Swaps in a nanobody against a Saccharopolyspora monooxygenase

The target is antibiotic biosynthesis monooxygenase from Saccharopolyspora.

Target sequence: MRGIDEVVPGIERPGLVRYRLRGSIVAPDQRPANLVAVRTVDTDGHDAARHLVTDVHDRIAGPPLPQGLVAAHFHISTDGTRVLLYEEWTDAESATTSTHHTEPLTPSNLYHLHRSLTRVS

Starting nanobody, numbered sequentially along the chain: QVQLVESVGGLVQPGDSLRLSCAASGPIYVNGAMAWFRQVPGKEREFVSHIDSEEETTYADSVEGRFTISRDSAKRTVYLQMNTLAPEDTAAYYCAAAKLSVDDPPDEDSYPSWGQGTLVTVSS

The predicted pose of the binder on its target:
């Protein structure tokens, strides 16, 4: 994930939040991800955000890792007011069964990943 | 905690180059901050280089311009390329890792995971 956001001089877009990647957990078996869960929560400054990310990271890391987890990527907004957790799962059942590991980062948005075929002429 | 294993160090001549690697193993890969430290016998361990989760790098003044830290996340490995080695670089080199990126050049207390160290000797 790239850490550079595009900047447009003189214009701020309402609701745009910039994030920095702070760490990741990646399962060793490297199975393909078929579902993404995106979770966020507001935080009161950088210290609160770092404590929350540390706590959730430790719960997810286990051992054992949640069944079906492919990767979890932890982000804190540049102003320290929000945490974003980007989770990759093998299937939706695994993702929904394991939601207790990410409290209090609820509710989540779940997105099915579809493999795309790129047409080559 | 991850386990960290440094490559074999070596005995080299002044002006030589050497590349150290540090592989992380365990049931999970953690893409946080990684660092190199070194220790001359009888002295305190000192910071060498750091790379964070966004691959931003920091160097101690004594090695900047000569040493390069890099990471290959697919191999779970951090590297230290050491160029223009001098006898003053003789030390045990340690790899360290934190599960989350740290701010500013951190002291050793910022890293919960450490390798066993590998000796680099630059002959005089």
């Amino acid at each position: 994930m790239r850490g550079i956001d595009e900047v447009v001089p003189g214009i701020e877009r309402p609701g745009l939040v910039r994030y920095r990647l702070r760490g990741s957990i990646v399962a060793p078996d490297q199975r393909p991800a078929n579902l993404v869960a995106v979770r966020t929560v507001d935080t009161d400054g950088h210290d609160a955000a770092r404590h929350l990310v540390t706590d959730v990271h430790d719960r997810i890391a286990g051992p054992p890792l949640p069944q079906g987890l492919v990767a979890a990527h932890f982000h804190i907004s540049t102003d320290g007011t929000r945490v974003l957790l980007y989770e990759e799962w093998t299937d939706a059942e695994s993702a929904t069964t394991s939601t207790h590991h990410t409290e209090p980062l609820t509710p989540s948005n779940l997105y099915h990943l579809h493999r795309s075929l790129t047409r080559v002429s | 905690q991850v386990q960290l294993v440094e490559s074999v160090g070596g005995l080299v001549q002044p002006g030589d180059s050497l590349r150290l690697s540090c592989a992380a193993s365990g049931p999970i890969y953690v893409n946080g901050a990684m660092a190199w430290f070194r220790q001359v016998p009888g002295k305190e361990r000192e910071f060498v280089s750091h790379i964070d989760s966004e691959e931003e790098t920091t160097y101690a003044d004594s090695v900047e311009g000569r040493f390069t830290i890099s990471r290959d996340s697919a191999k779970r490995t951090v590297y230290l390329q050491m160029n223009t080695l001098a006898p003053e670089d003789t030390a045990a080199y340690y790899c360290a890792a934190a599960k989350l990126s740290v701010d500013d050049p951190p002291d050793e207390d910022s890293y919960p995971s450490w390798g066993q160290g590998t000796l680099v000797t630059v002959s005089s």

All structures and binding outcomes here are a computer model's predictions, not measurements.

Round 1. In the binder, S53 (CDR2) rests against target L21 and R22 and hydrogen-bonds to the R22 backbone, while S101 (CDR3) touches R22 and pairs with it backbone to backbone. What verdict would you give S53->A with S101->W? Result: Favourable; predicted binding goes up, and this design becomes the reference. A53 still touches L21 and R22, and W101 lies against target R22, R50 and V53. The hydrogen bonds to R22 go, and the CDR1 contacts rearrange. The indole may compensate by covering surface between the target's strand and helix, though neither swap is tested alone.

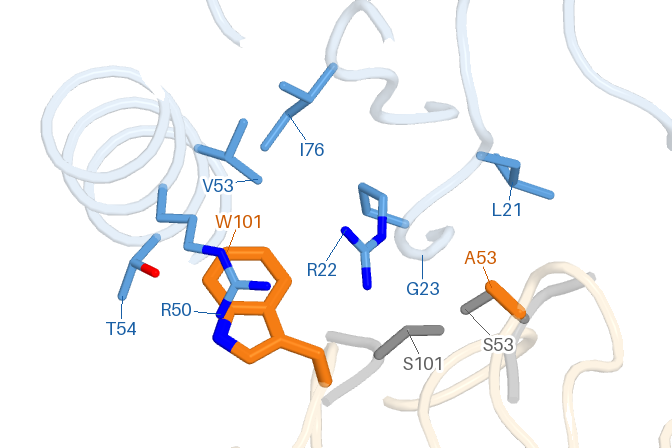
S101->W and S53->A near target L21, R22, R50 and V53, with old side chains gray, new ones orange and target residues blue. Dashes in these pictures mark polar contacts in a single prediction; the discussion ignores those that don't recur across predictions.

Round 2. Binder N31 touches target L21, G23 and S24, hydrogen-bonding to the last. Binder E54 meets target R20 and L21, and binder L100 sits on target V53 and H57. Would the nanobody bind better or worse after N31->H, E54->W and L100->R? Result: Much worse, the model predicts, and the reference stays. No reliable pose emerges, so the new contacts are unknown. Placing a charge where leucine covers the helix is one plausible cost, and losing the hydrogen bond from E54 to the L21 backbone is another.

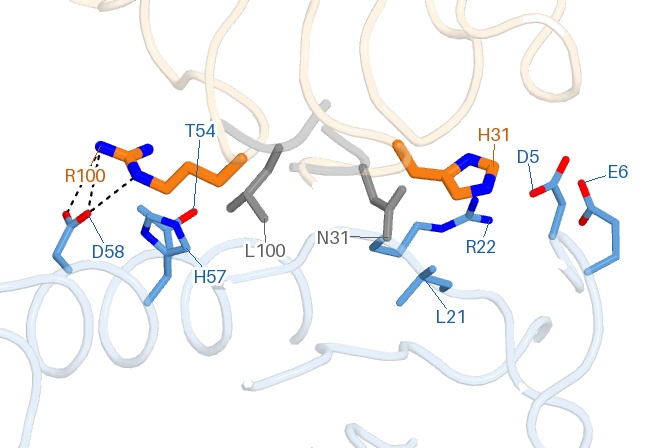
L100->R and N31->H, with target L21, R22, T54, H57 and D58.

Round 3. Binder I28 touches target A61, while binder E56 and D103 form salt bridges with target R20 and R50, respectively. Would I28->N, E56->K and D103->F be a gain or a loss? Result: A large loss in predicted binding, so the swaps are dropped. The model cannot place the binder with confidence. Both arginines lose an acidic partner, and the new lysine may repel R20.

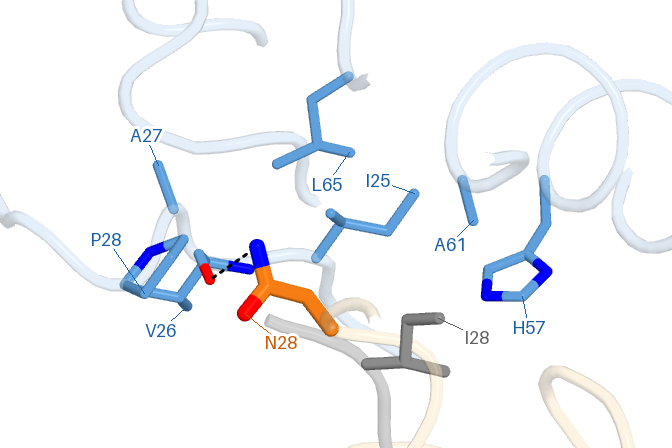
I28->N, with target I25, V26, A61 and L65.

Round 4. Binder A53 lies against target L21 and R22, and binder W101 against target R22, R50 and V53. Is A53->L with W101->D a neutral change for binding? Result: No, it is predicted to be detrimental, and the reference holds. The binder shifts, with L53 touching target L21 and G23. D101 pairs with the R22 backbone but leaves R50 and V53, and it forms no salt bridge despite the nearby arginines. Leucine may be too bulky to sit so close to the strand.

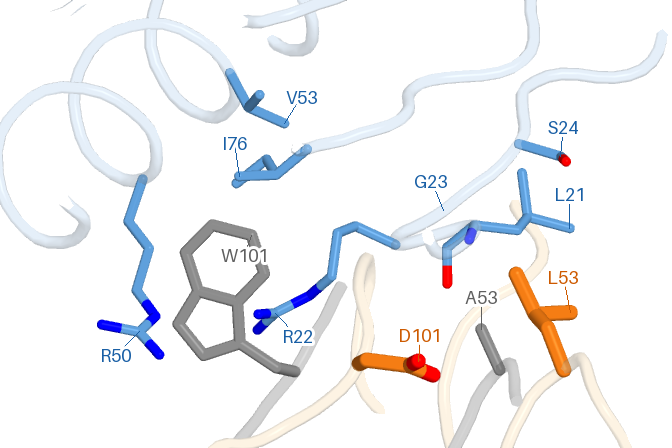
W101->D and A53->L, with target L21, R22, G23, R50 and V53.

Round 5. Binder E54 contacts target R20 and L21 and hydrogen-bonds to the L21 backbone, while binder D103 pairs with target R50. Do E54->W and D103->E make the association less stable? Result: Yes, the modelled association becomes far less stable, and neither swap is kept. There is no dependable pose to inspect. Tryptophan cannot accept a hydrogen bond as a carboxylate does, and the longer acid at 103 may be misaligned with R50.

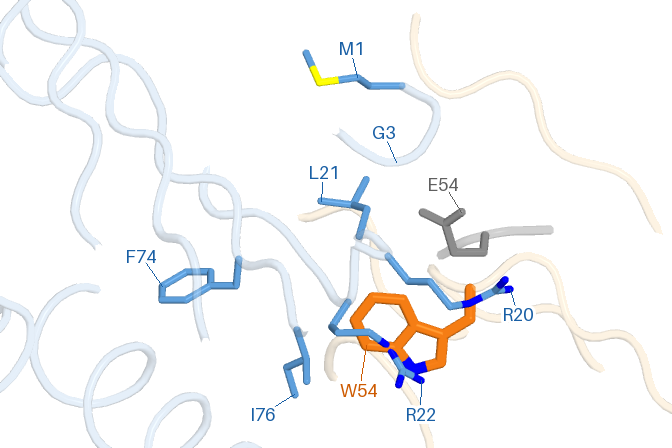
E54->W, with the variant laid onto the earlier design's pose beside target R20, L21 and R22.

Round 6. Binder P27 makes a backbone hydrogen bond with target V26 and touches target L65. Binder G32 has no steady contact, and binder D103 bridges to target R50. Does a variant with P27->V, G32->Y and D103->G bind less or more avidly than the reference? Result: Far less avidly, by prediction, so it is set aside. Its placement is uncertain. Replacing proline and glycine could reshape CDR1, while glycine at 103 offers R50 no charge.

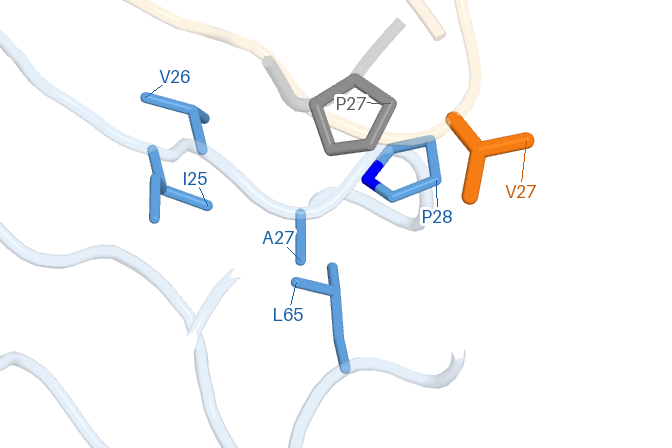
P27->V, with the variant overlaid on the earlier design's pose near target V26, P28 and L65.

Round 7. Binder I28 touches target A61, binder N31 lies along target L21, G23 and S24, and binder E56 pairs with target R20. What is your verdict on I28->N, N31->E and E56->V? Result: Unfavourable; computed binding goes down, and the reference is unchanged. N28 hydrogen-bonds to the A61 backbone and touches target L65, and E31 pairs backbones with S24. V56 has no lasting contact, and binder V30 leaves target V26. The new hydrogen bonds apparently do not repay the lost packing and salt bridge.

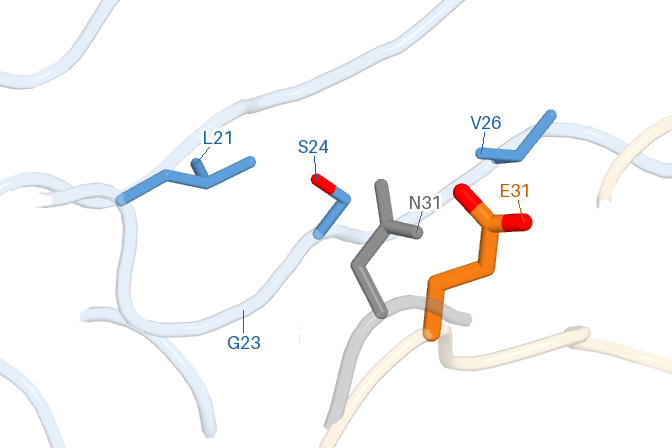
N31->E, with target L21, G23, S24 and V26.

Round 8. Binder G26 only grazes target V26, binder W101 covers target R22, R50 and V53, and binder D103 pairs with R50. Would binding be better or worse after G26->H, W101->F and D103->E? Result: Much worse in the prediction, and nothing carries forward. The model settles on no clear arrangement. D103->E also appears in round 5, which suggests that keeping the charge is not enough, although the accompanying swaps could explain either loss.

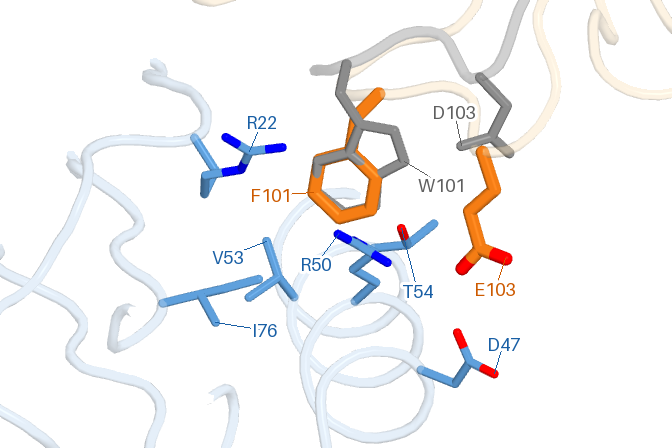
W101->F and D103->E, with target R22, D47, R50 and V53.

Round 9. Binder N31 and A53 sit along the target strand from L21 to S24, and binder E56 forms a salt bridge with target R20. Would N31->Y, A53->W and E56->D bring a gain or a loss? Result: A predicted loss, so the reference stands. W53 touches target L21, R22 and G23, but neither Y31 nor D56 holds a steady contact, and binder E54 loses its hold on L21. The large ring may displace its neighbour, and aspartate may be too short to reach R20.

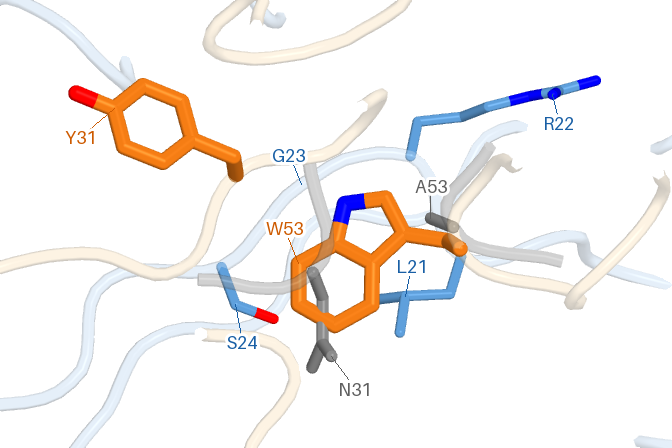
A53->W and N31->Y, with target L21, R22, G23 and S24.

Round 10. Binder E56 and D103 balance the charges of target R20 and R50. Is E56->Y with D103->Y neutral as far as binding goes? Result: No, it is expected to be highly detrimental, and both swaps are discarded. No trustworthy pose is found. Tyrosine can stack against arginine but cannot form the same salt bridge, so lost charge pairing is a likely cause, as in round 3.

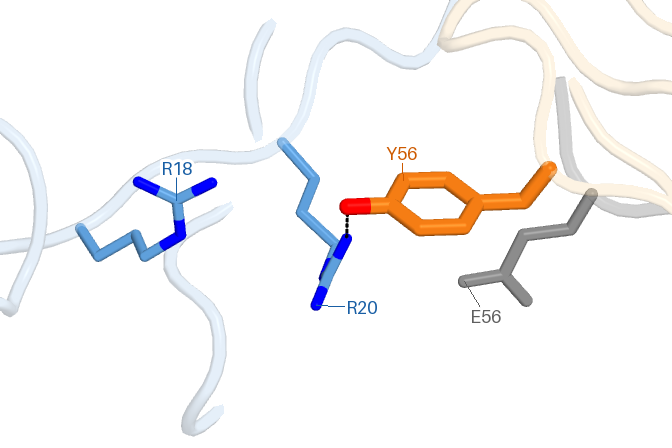
E56->Y, with target R18 and R20.

Round 11. Binder I28 rests on target A61, while binder E108 in CDR3 has no regular partner on the target. Do I28->Y and E108->P make the association less stable? Result: No, the predicted association becomes more stable, and this is the new reference. Y28 reaches target I25, A61 and L65, while P108 stays out of steady contact. Binder L100 picks up target G23, and binder N31 loosens from target L21 and G23. The larger ring probably fills the nonpolar patch better, though proline could also help by stiffening CDR3.

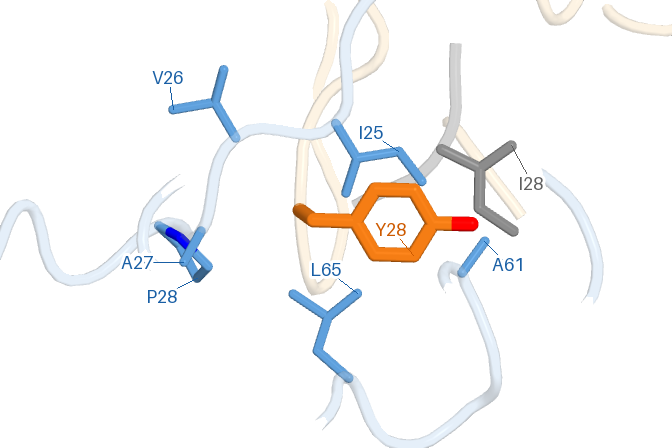
I28->Y, with the old binder laid onto the new pose beside target I25, A61 and L65.

Round 12. Binder V30 just brushes target S24 and H57, and binder E55 makes no persistent contact. Does the variant with V30->P and E55->G bind less or more avidly than the reference? Result: More avidly, as modelled, and it takes over as the reference. P30 makes a backbone hydrogen bond with S24, while G55 finds no partner. Binder L100 adds target T54, and binder N31 eases off S24. Proline may hold CDR1 in a helpful shape, or glycine may relax the CDR2 turn.

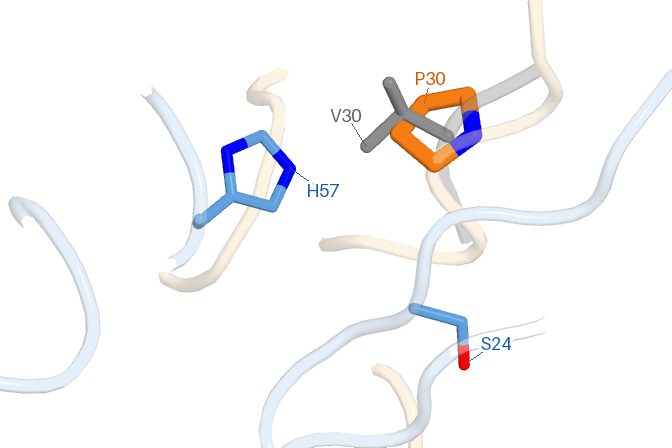
V30->P, with target S24 and H57.

Round 13. Binder A53 touches target L21 and R22, and binder L100 nestles among target G23, V53, T54 and H57. How would you judge A53->R with L100->Y? Result: Strongly unfavourable; predicted binding falls sharply, and the reference is retained. The binder's position is left unresolved. Both swaps add bulk where the fit already seems close, so crowding is a reasonable guess.

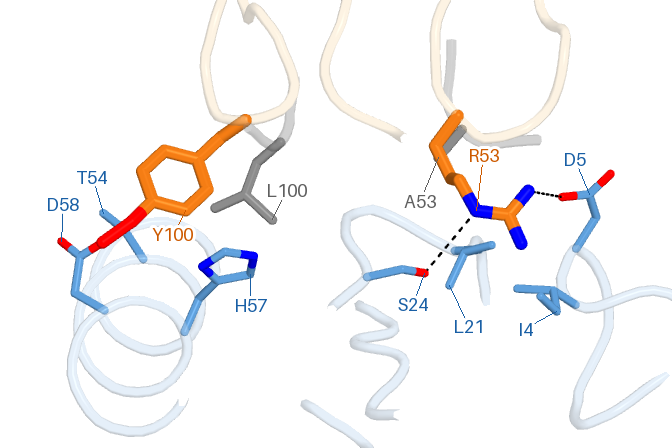
L100->Y and A53->R, with target L21, S24, T54, H57 and D58.

Round 14. Binder Y29 and P30 make backbone hydrogen bonds with target V26 and S24, respectively, and binder A53 meets target L21 and R22. Would the nanobody bind better or worse after Y29->F, P30->V and A53->L? Result: Far worse, according to the model, so these swaps are left behind. F29 keeps the V26 bond, V30 touches target H57, and binder N31 takes over the S24 bond. L53 contacts target L21 and G23, as in round 4. Binder L100 loses G23, and binder Y28 loses target I25 and H57. Leucine at 53 may compete with L100 for space and unsettle the packing.

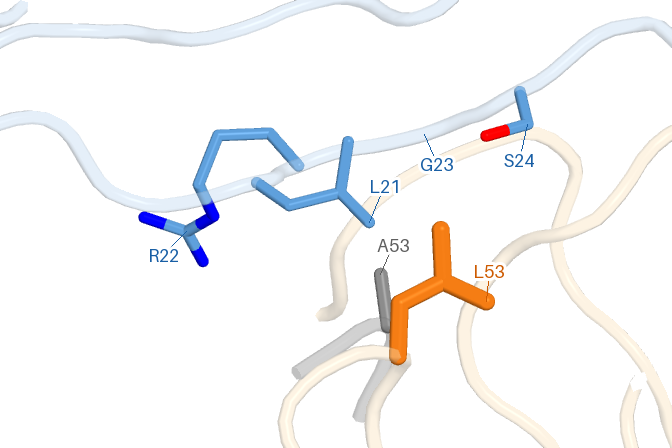
A53->L, with target L21, R22, G23 and S24.

Round 15. Binder N31 now only skims target L21, G23 and S24, binder M34 has no stable contact, and binder W101 lies on target R22, R50, V53 and I76. Would N31->I, M34->T and W101->N be a gain or a loss? Result: A gain in predicted binding, and all three swaps are kept. I31 pairs backbones with S24 in place of binder P30 and touches target V26, while T34 makes no steady contact. N101 rests on R22 and makes backbone hydrogen bonds with L21 and R22, and binder D103 adds a salt bridge to R22. The small amide may let CDR3 engage the strand more closely, though its share of the gain is unknown.

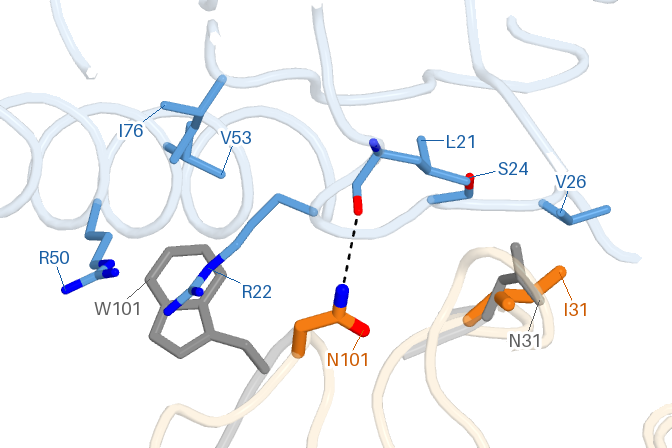
W101->N and N31->I, with target L21, R22, S24, V26 and R50.

The best design overall comes from round 15 and is predicted to bind far better than the start. Relative to that start, it carries I28->Y, V30->P, N31->I, M34->T, S53->A, E55->G, S101->N and E108->P.

Final sequence: QVQLVESVGGLVQPGDSLRLSCAASGPYYPIGATAWFRQVPGKEREFVSHIDAEGETTYADSVEGRFTISRDSAKRTVYLQMNTLAPEDTAAYYCAAAKLNVDDPPDPDSYPSWGQGTLVTVSS

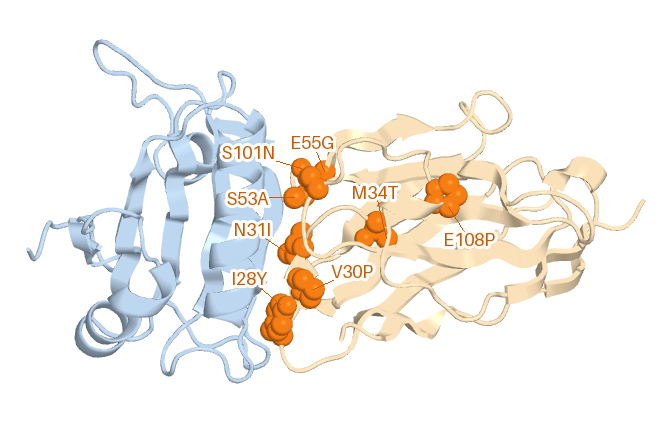
The whole final complex, with the target pale blue, the binder pale orange and side chains that differ from the start as orange spheres.

What does this target want from a binder? The predictions favour hydrogen bonding along the target strand from L21 to V26, supplied by binder Y29, I31, E54 and N101. They also favour nonpolar packing beside that strand: an aromatic ring at binder 28 against target I25, H57, A61 and L65, isoleucine at binder 31 against target V26, and leucine at binder 100 between strand and helix. The target's arginines are best met by acids, with binder E54 facing R20 and binder D103 facing R22 and R50. At binder 101, tryptophan and asparagine each appear in an improved design, the best using asparagine.

The predictions disfavour designs with a large residue at binder 53, tryptophan at 54, arginine or tyrosine at 100, or any tested replacement of E56 or D103, even by another acid. Because every round combines swaps, these preferences remain inferences from the pattern of results.